Redesigning a minibinder against a bacterial DUF1330 protein

The target is a bacterial protein containing a DUF1330 domain, and the sequence used here may cover just that domain.

Target sequence: MKGYWIAQSDVKDEAGHALYVKAAVEYLKRQGAKTLVVYRGRYEVVEGAPRSRQLVQEFPDYETALAAYHSEEYREIRKLRADTADVDLVIVEGVAPLL

The starting design is a helical minibinder of 91 residues: SKEEAKELDKLFDKLLEAAKKKDQKKMEKALKRLQKFLEKLPNNPIAKDLYKEVTKMAKRVKKGELDEDLDVMLYIIMSSVDALAASLKKQ

Folding the sequences together gives this model.
Amino acid sequence: MKGYWIAQSDVKDEAGHALYVKAAVEYLKRQGAKTLVVYRGRYEVVEGAPRSRQLVQEFPDYETALAAYHSEEYREIRKLRADTADVDLVIVEGVAPLL
Amino acid sequence: SKEEAKELDKLFDKLLEAAKKKDQKKMEKALKRLQKFLEKLPNNPIAKDLYKEVTKMAKRVKKGELDEDLDVMLYIIMSSVDALAASLKKQ
């Protein structure tokens, strides 16, 4: 079963955040991630008050998704976004389709 | 300037539109226009870095390599376009 990073963010510093994005996306690709959702696509807020950007990354499995976050390399990369954006991030296991 | 930021967003939107259709010729055209725009900003360090990323993608597209590695490049370019646009609005 796949693993997922599901993130919502509000960017406060675009220039600083772009440095995070470059490092993070290159790192996550090496961990086997595929980007399924990135901002600038169509979206609609139908309930609640989510942050302005929705991001979904898919990993080969839940363990890989979890290990990618807790690695020493990602902890260093995460520092690049400490003051550039407000981020809610959850790491979840997907389901296999029954059919 | 705000005018430059708007032009940059338009140029990137054309690249994004071409990429959604996997239209290699339109992607090449959009990447070339982005390169020409960025060449007009020699003293902006964000533009210099973006030029390198656009050039990497342009080489892959010219070879017809329209694969998942382009999705990573496109995301990096998208974020850098937003960074450059913010910088241009302050100038």

The site combines a helical stretch of the target, from E14 to K29, with the V38-Y39-R40 loop and nearby strand residues such as R53. The binder lays helix 4 across it, with V72, Y75, I76, M78 and S79 against the surface and D82 forming salt bridges to target R40 and R53. Binder helix 1 also reaches R40, while helix 3 approaches target K22.

All structures and binding effects described here are computed, and none has been measured. Each round makes one substitution in the incumbent, meaning the best design so far.

Round 1. The first substitution is D69->E in helix 4, where the aspartate only grazes target K29. Predicted binding is essentially unchanged, so the starting design remains the incumbent. The glutamate also just brushes K29: the same charge on a longer side chain makes no firmer contact.

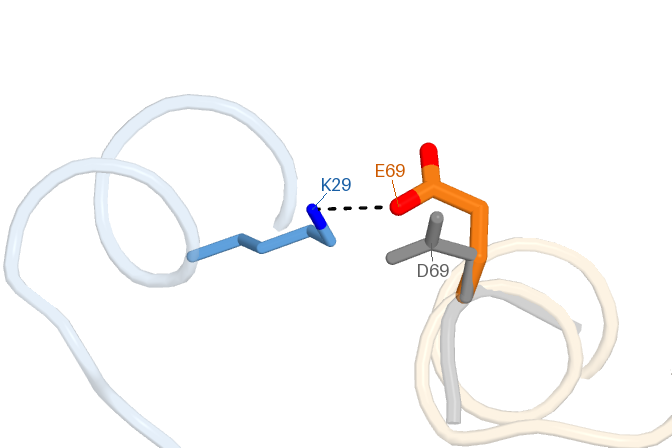
D69->E beside target K29, with the old side chain in gray, the new one in orange and target residues in blue. Each close-up shows one of several predicted models, with close polar atoms joined by dashes; a bond that most other predictions lack is treated as absent in the text.

Round 2. A83->K replaces a helix 4 alanine that rests against target E14 and A15. The variant comes out behind in the prediction and is dropped. The lysine lies against A15 and A18 and forms no salt bridge with E14. A long, charged side chain probably fits poorly where the two helices come this close.

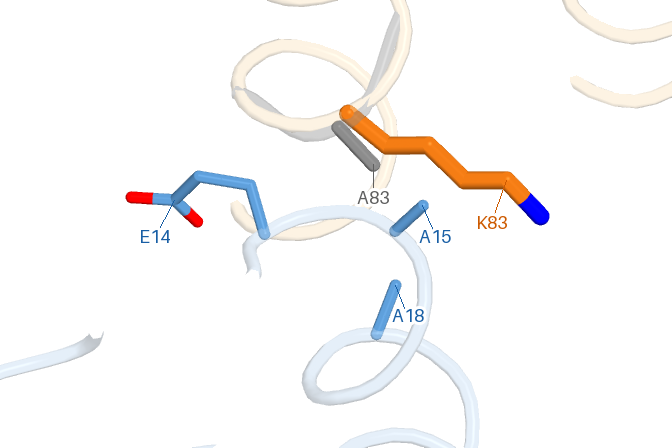
A83->K with target E14, A15 and A18.

Round 3. In helix 3, E53 forms a salt bridge with target K22, and the substitution is E53->W. The model finds little difference, and the incumbent stays. The tryptophan leans on K22 while binder D49 takes over the salt bridge, which may make this an even trade.

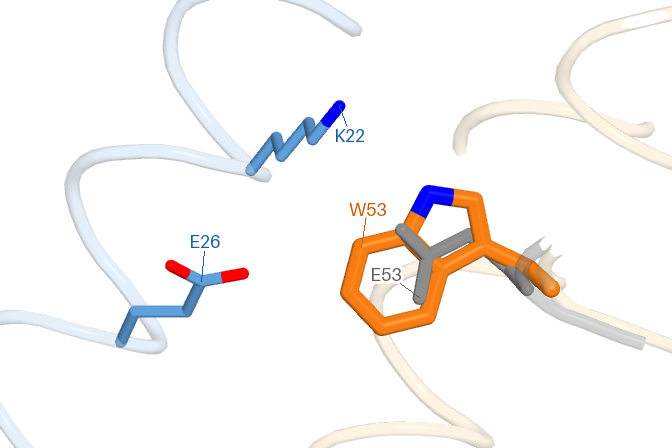
E53->W with target K22 and E26.

Round 4. S79->A removes the hydroxyl from a helix 4 residue that sits against target A18 and V21. Predicted binding is stronger, and this becomes the incumbent. The alanine keeps the same partners, while binder Y75 shifts from target V21 and L55 toward T35. Alanine likely suits this nonpolar patch because it buries no polar group, and it also favors a helix more than serine does.

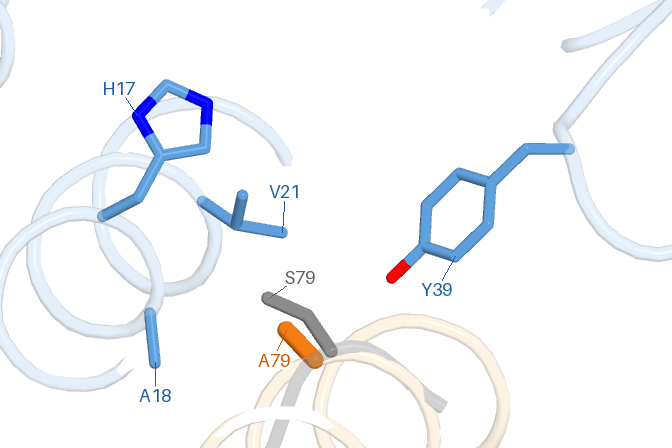
S79->A with target H17, A18, V21 and Y39.

Round 5. Next is E68->L in helix 4. This glutamate pairs with target K34 in the starting model and with K29 in the incumbent. The result is a poorer predicted binder, which is not kept. The leucine finds no lasting partner, although binder D69 picks up K29. Losing an acid near the target's lysines, and exposing a hydrophobic group instead, may account for the cost.

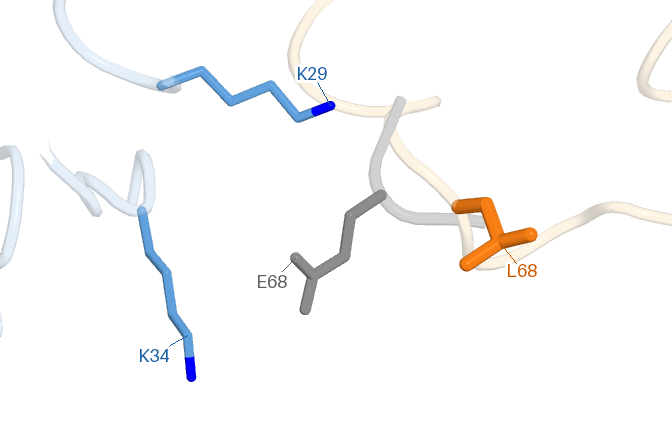
E68->L with target K29 and K34.

Round 6. F12->R changes a helix 1 ring that lies against target R40. By the model, this variant is far less likely to bind, and it is discarded. The arginine makes no stable contact, the salt bridges from binder D9 and D13 to R40 disappear, and binder M78 loses target V38. The ring probably helps hold R40 among its acidic partners, whereas a second positive charge would repel it.

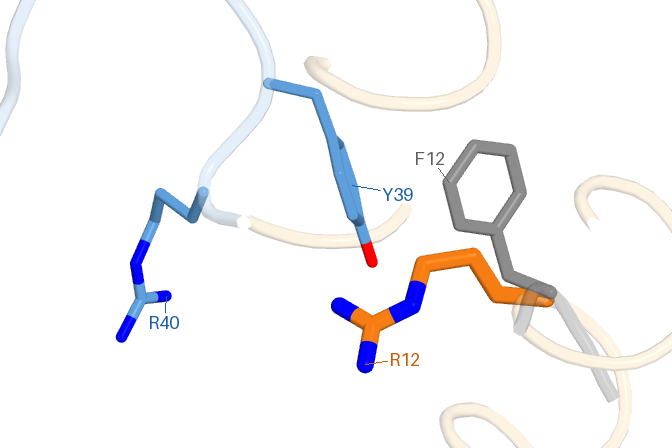
F12->R with target Y39 and R40.

Round 7. A83->D returns to the alanine that, in the incumbent, touches target A15. Predicted binding is much weaker, so alanine stays. The model cannot place this binder with confidence, leaving no new contacts to interpret. Repulsion from target E14 is plausible, but since lysine also costs something here, the broader inference is that the spot prefers a small, uncharged residue.

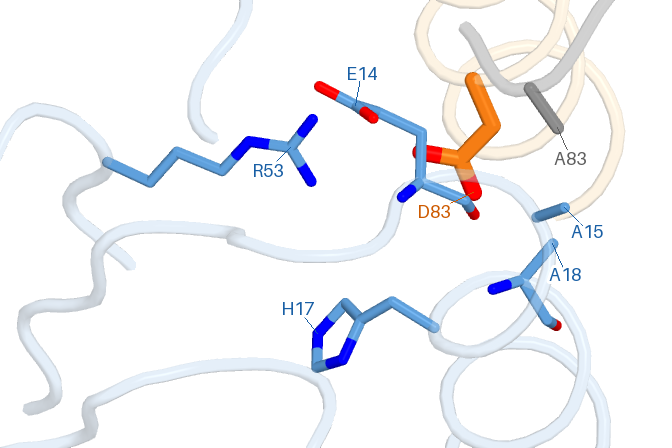
A83->D with target E14, A15, H17, A18 and R53.

Round 8. E53->K reverses the charge of the residue paired with target K22. The prediction hardly moves, and the incumbent holds. The lysine has no regular contact with the target. Taken with the tryptophan result, this suggests that the salt bridge contributes little, as is common for exposed ion pairs.

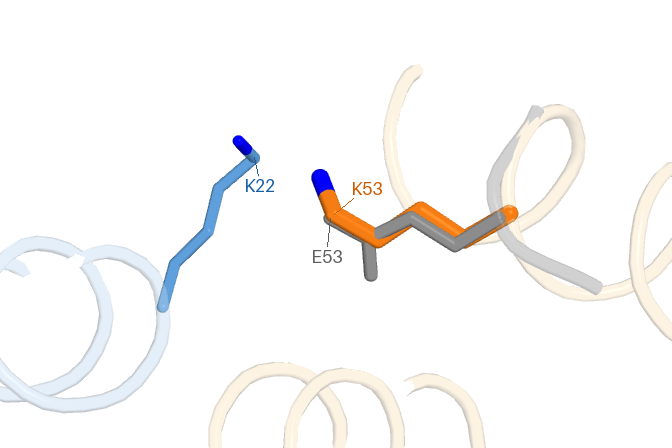
E53->K with target K22.

Round 9. A79->L enlarges the side chain facing target A18 and V21. It comes out far behind in the prediction and is set aside. The leucine keeps those neighbors and reaches target Y39 too, while binder Y75 moves from T35 to V21 and Y39. Despite the added contact, the extra bulk probably keeps helix 4 from seating properly.

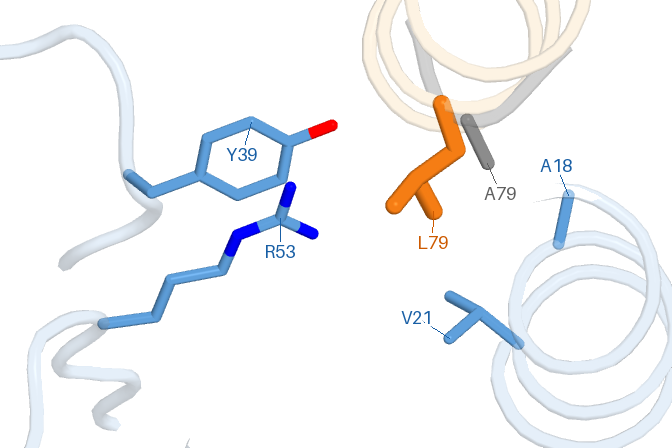
A79->L with target A18, V21, Y39 and R53.

Round 10. Near the end of helix 4, A86 sits against target E14, and this round tests A86->L. The variant is a much poorer predicted binder and is not carried forward. Leucine still touches only E14, so the contacts do not explain the size of the drop. Crowding against the target helix is one possibility.

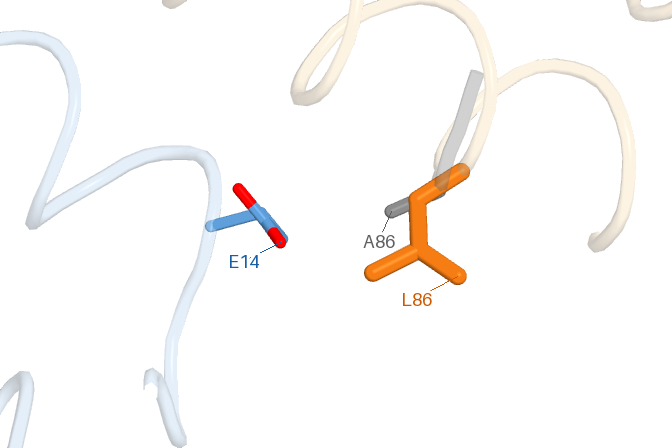
A86->L with target E14.

Round 11. A79->F puts an aromatic ring in place of the alanine against target A18 and V21. Predicted binding is far weaker, and A79 is retained. The ring contacts target H17, V21, V38 and Y39 but leaves A18, while binder Y75 loses V25 and binder A83 loses A15. Lost contacts on both sides suggest a wedge under the helix. Of the residues tried here, alanine alone is both small and nonpolar.

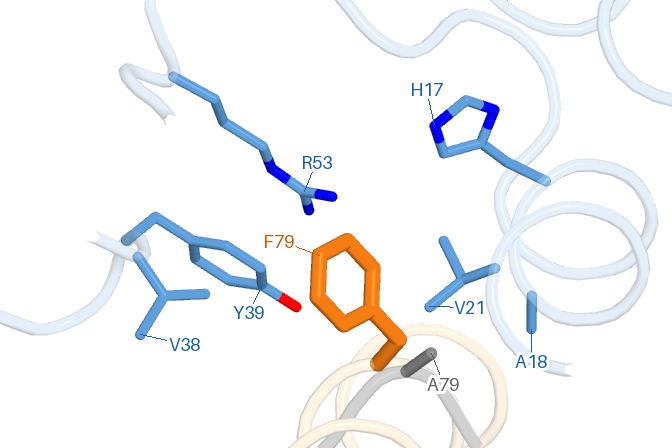
A79->F with target H17, A18, V21, V38, Y39 and R53.

Round 12. A86->K offers a positive charge where alanine meets target E14. The model rates this variant much less likely to bind, so the incumbent is unchanged. The lysine touches E14 without forming a salt bridge. With both leucine and lysine so costly, size is the likelier problem, though the contacts do not establish it.

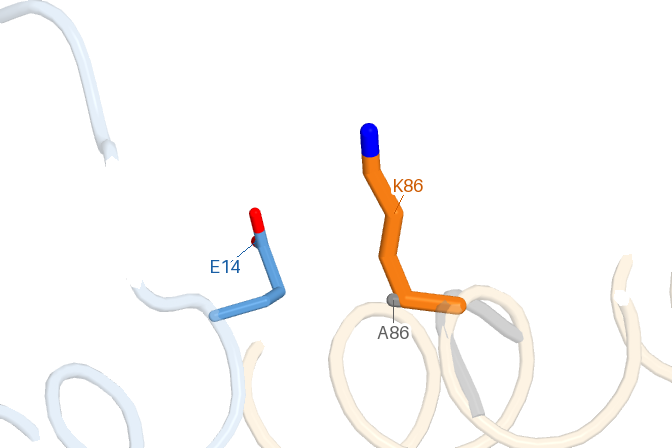
A86->K with target E14.

Round 13. Back in helix 1, L16->F replaces a leucine that only skims target R40. The variant comes out ahead in the prediction and becomes the incumbent, carrying A79 with it. The phenylalanine rests on both V38 and R40. Its larger, flat ring appears to fill space beside the loop, covering the valine and the arginine side chain without adding charge.

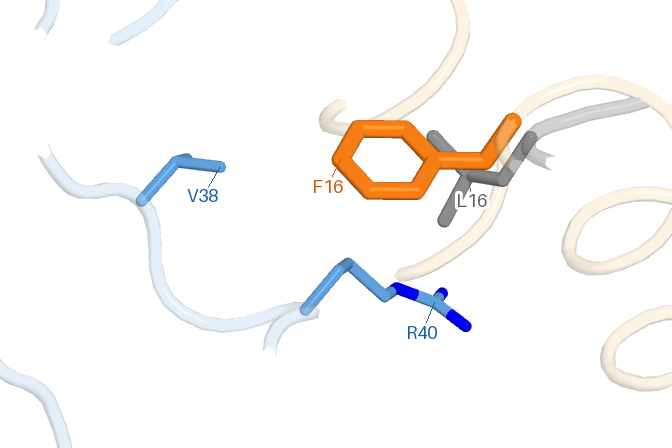
L16->F with target V38 and R40.

Round 14. D71->Q neutralizes a helix 4 residue with no persistent target contact. Predicted binding stays level, and the substitution is not adopted. Glutamine does not engage the target either. The salt bridge to target K29 passes from binder E68 to D69 at no apparent cost, so a similar handover probably does not by itself explain the loss in round 5.

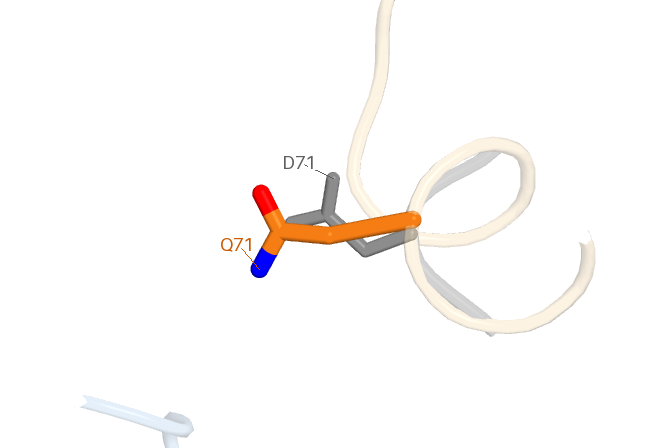
D71->Q, with no target residue near enough to be drawn.

Round 15. D13->E lengthens one of the helix 1 acids paired with target R40. The two designs are about even in the prediction, so D13 stays. Glutamate keeps the salt bridge, suggesting that either acid can reach this flexible arginine.

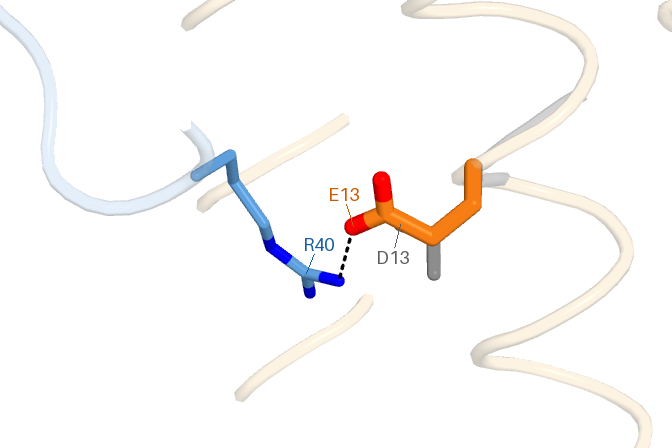
D13->E with target R40.

Round 16. F16->A removes the ring that covers target V38 and R40. This gives a far poorer predicted binder, and phenylalanine is kept. Alanine makes no lasting target contact, and a hydrogen bond from binder S80 to target K22 is lost too. The order of phenylalanine, then leucine, then alanine fits a position that needs enough nonpolar bulk to reach the loop.

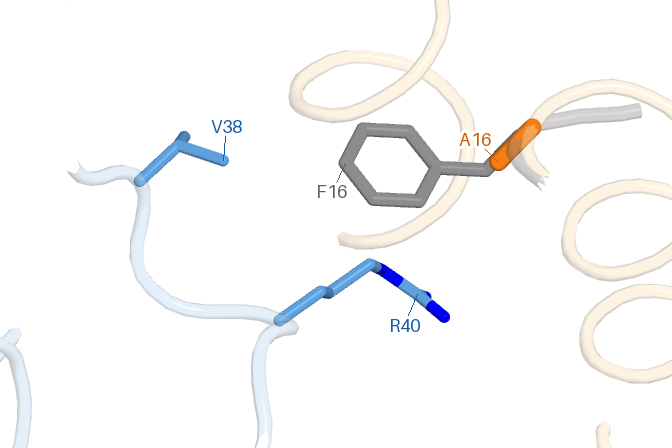
F16->A with target V38 and R40.

Round 17. E68->D shortens the acid that pairs with target K29. There is no real change in predicted binding, and the incumbent stands. Aspartate preserves the salt bridge. Since both acids fare better than leucine, charge or polarity seems to matter more here than length.

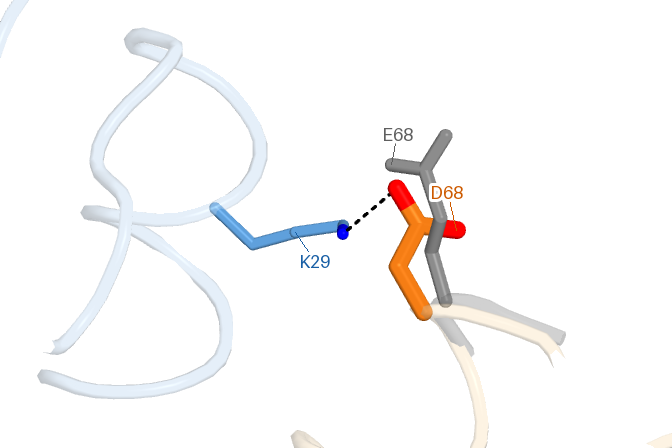
E68->D with target K29.

Round 18. I46->L alters a helix 3 residue that has no regular contact with the target. By the model, the variant is about as likely to bind as before, and it is not kept. Leucine also stays clear of the target, and the similar side chain presumably leaves the fold intact.

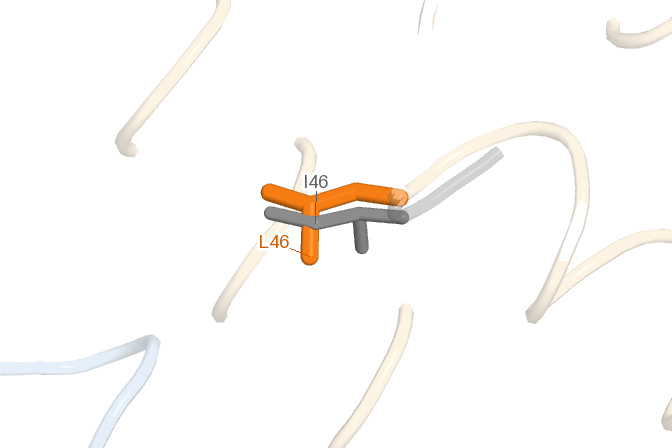
I46->L, with no target residue within drawing range.

Round 19. E39->K reverses a charge in binder helix 2, at a residue that does not engage the target. The prediction is much the same, so E39 remains. The lysine finds no partner either, and is probably too far from the site to matter.

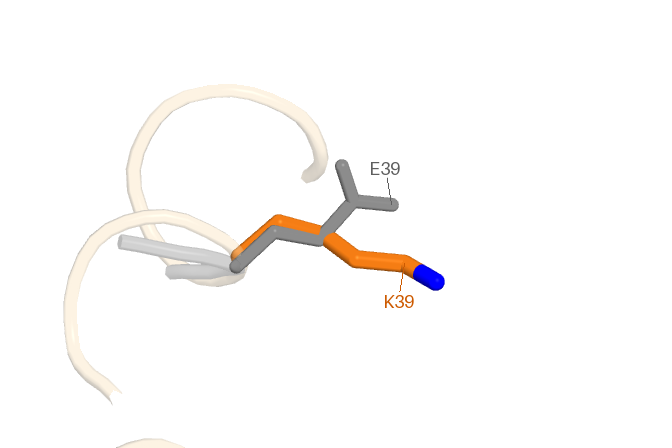
E39->K, with no target residue close enough to show.

The best design overall is the one from round 13, which carries S79->A and L16->F. It is a far better predicted binder than the start, and its modelled interface is confident.

Final sequence: SKEEAKELDKLFDKLFEAAKKKDQKKMEKALKRLQKFLEKLPNNPIAKDLYKEVTKMAKRVKKGELDEDLDVMLYIIMASVDALAASLKKQ

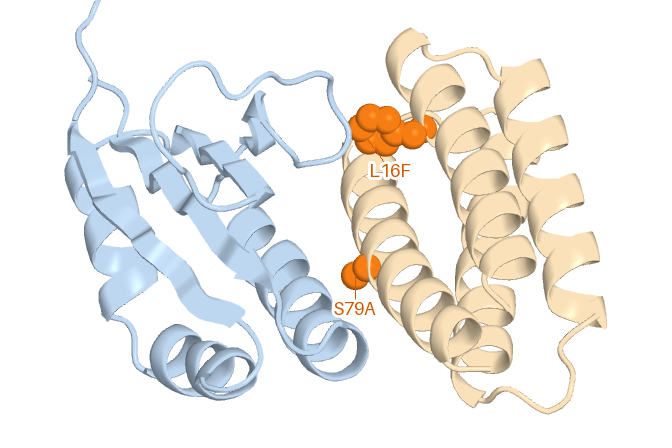
The final complex, with the target in pale blue, the binder in pale orange and the side chains that differ from the start as orange spheres.

For this target, the predictions favor a closely seated helix 4, with alanine at binder positions 79, 83 and 86 facing the target helix from E14 to V21. They also favor phenylalanines at binder positions 12 and 16 against the target's V38-to-R40 loop, with acids around R40 and either aspartate or glutamate at positions 13 and 68. Binder V72, Y75, I76 and M78 supply further nonpolar contact, S80 hydrogen bonds to target K22, and D9 and D82 pair with R40, the latter also with R53. None of these was substituted, so their individual importance is untested. Binder positions 39, 46, 53, 69 and 71 tolerate the changes tried.

The predictions argue against bulky or charged side chains at the three alanine positions, even when they add contacts or seem to complement target E14. They also disfavor a positive charge at position 12, a small residue at 16, and a hydrophobic replacement for the acid at 68.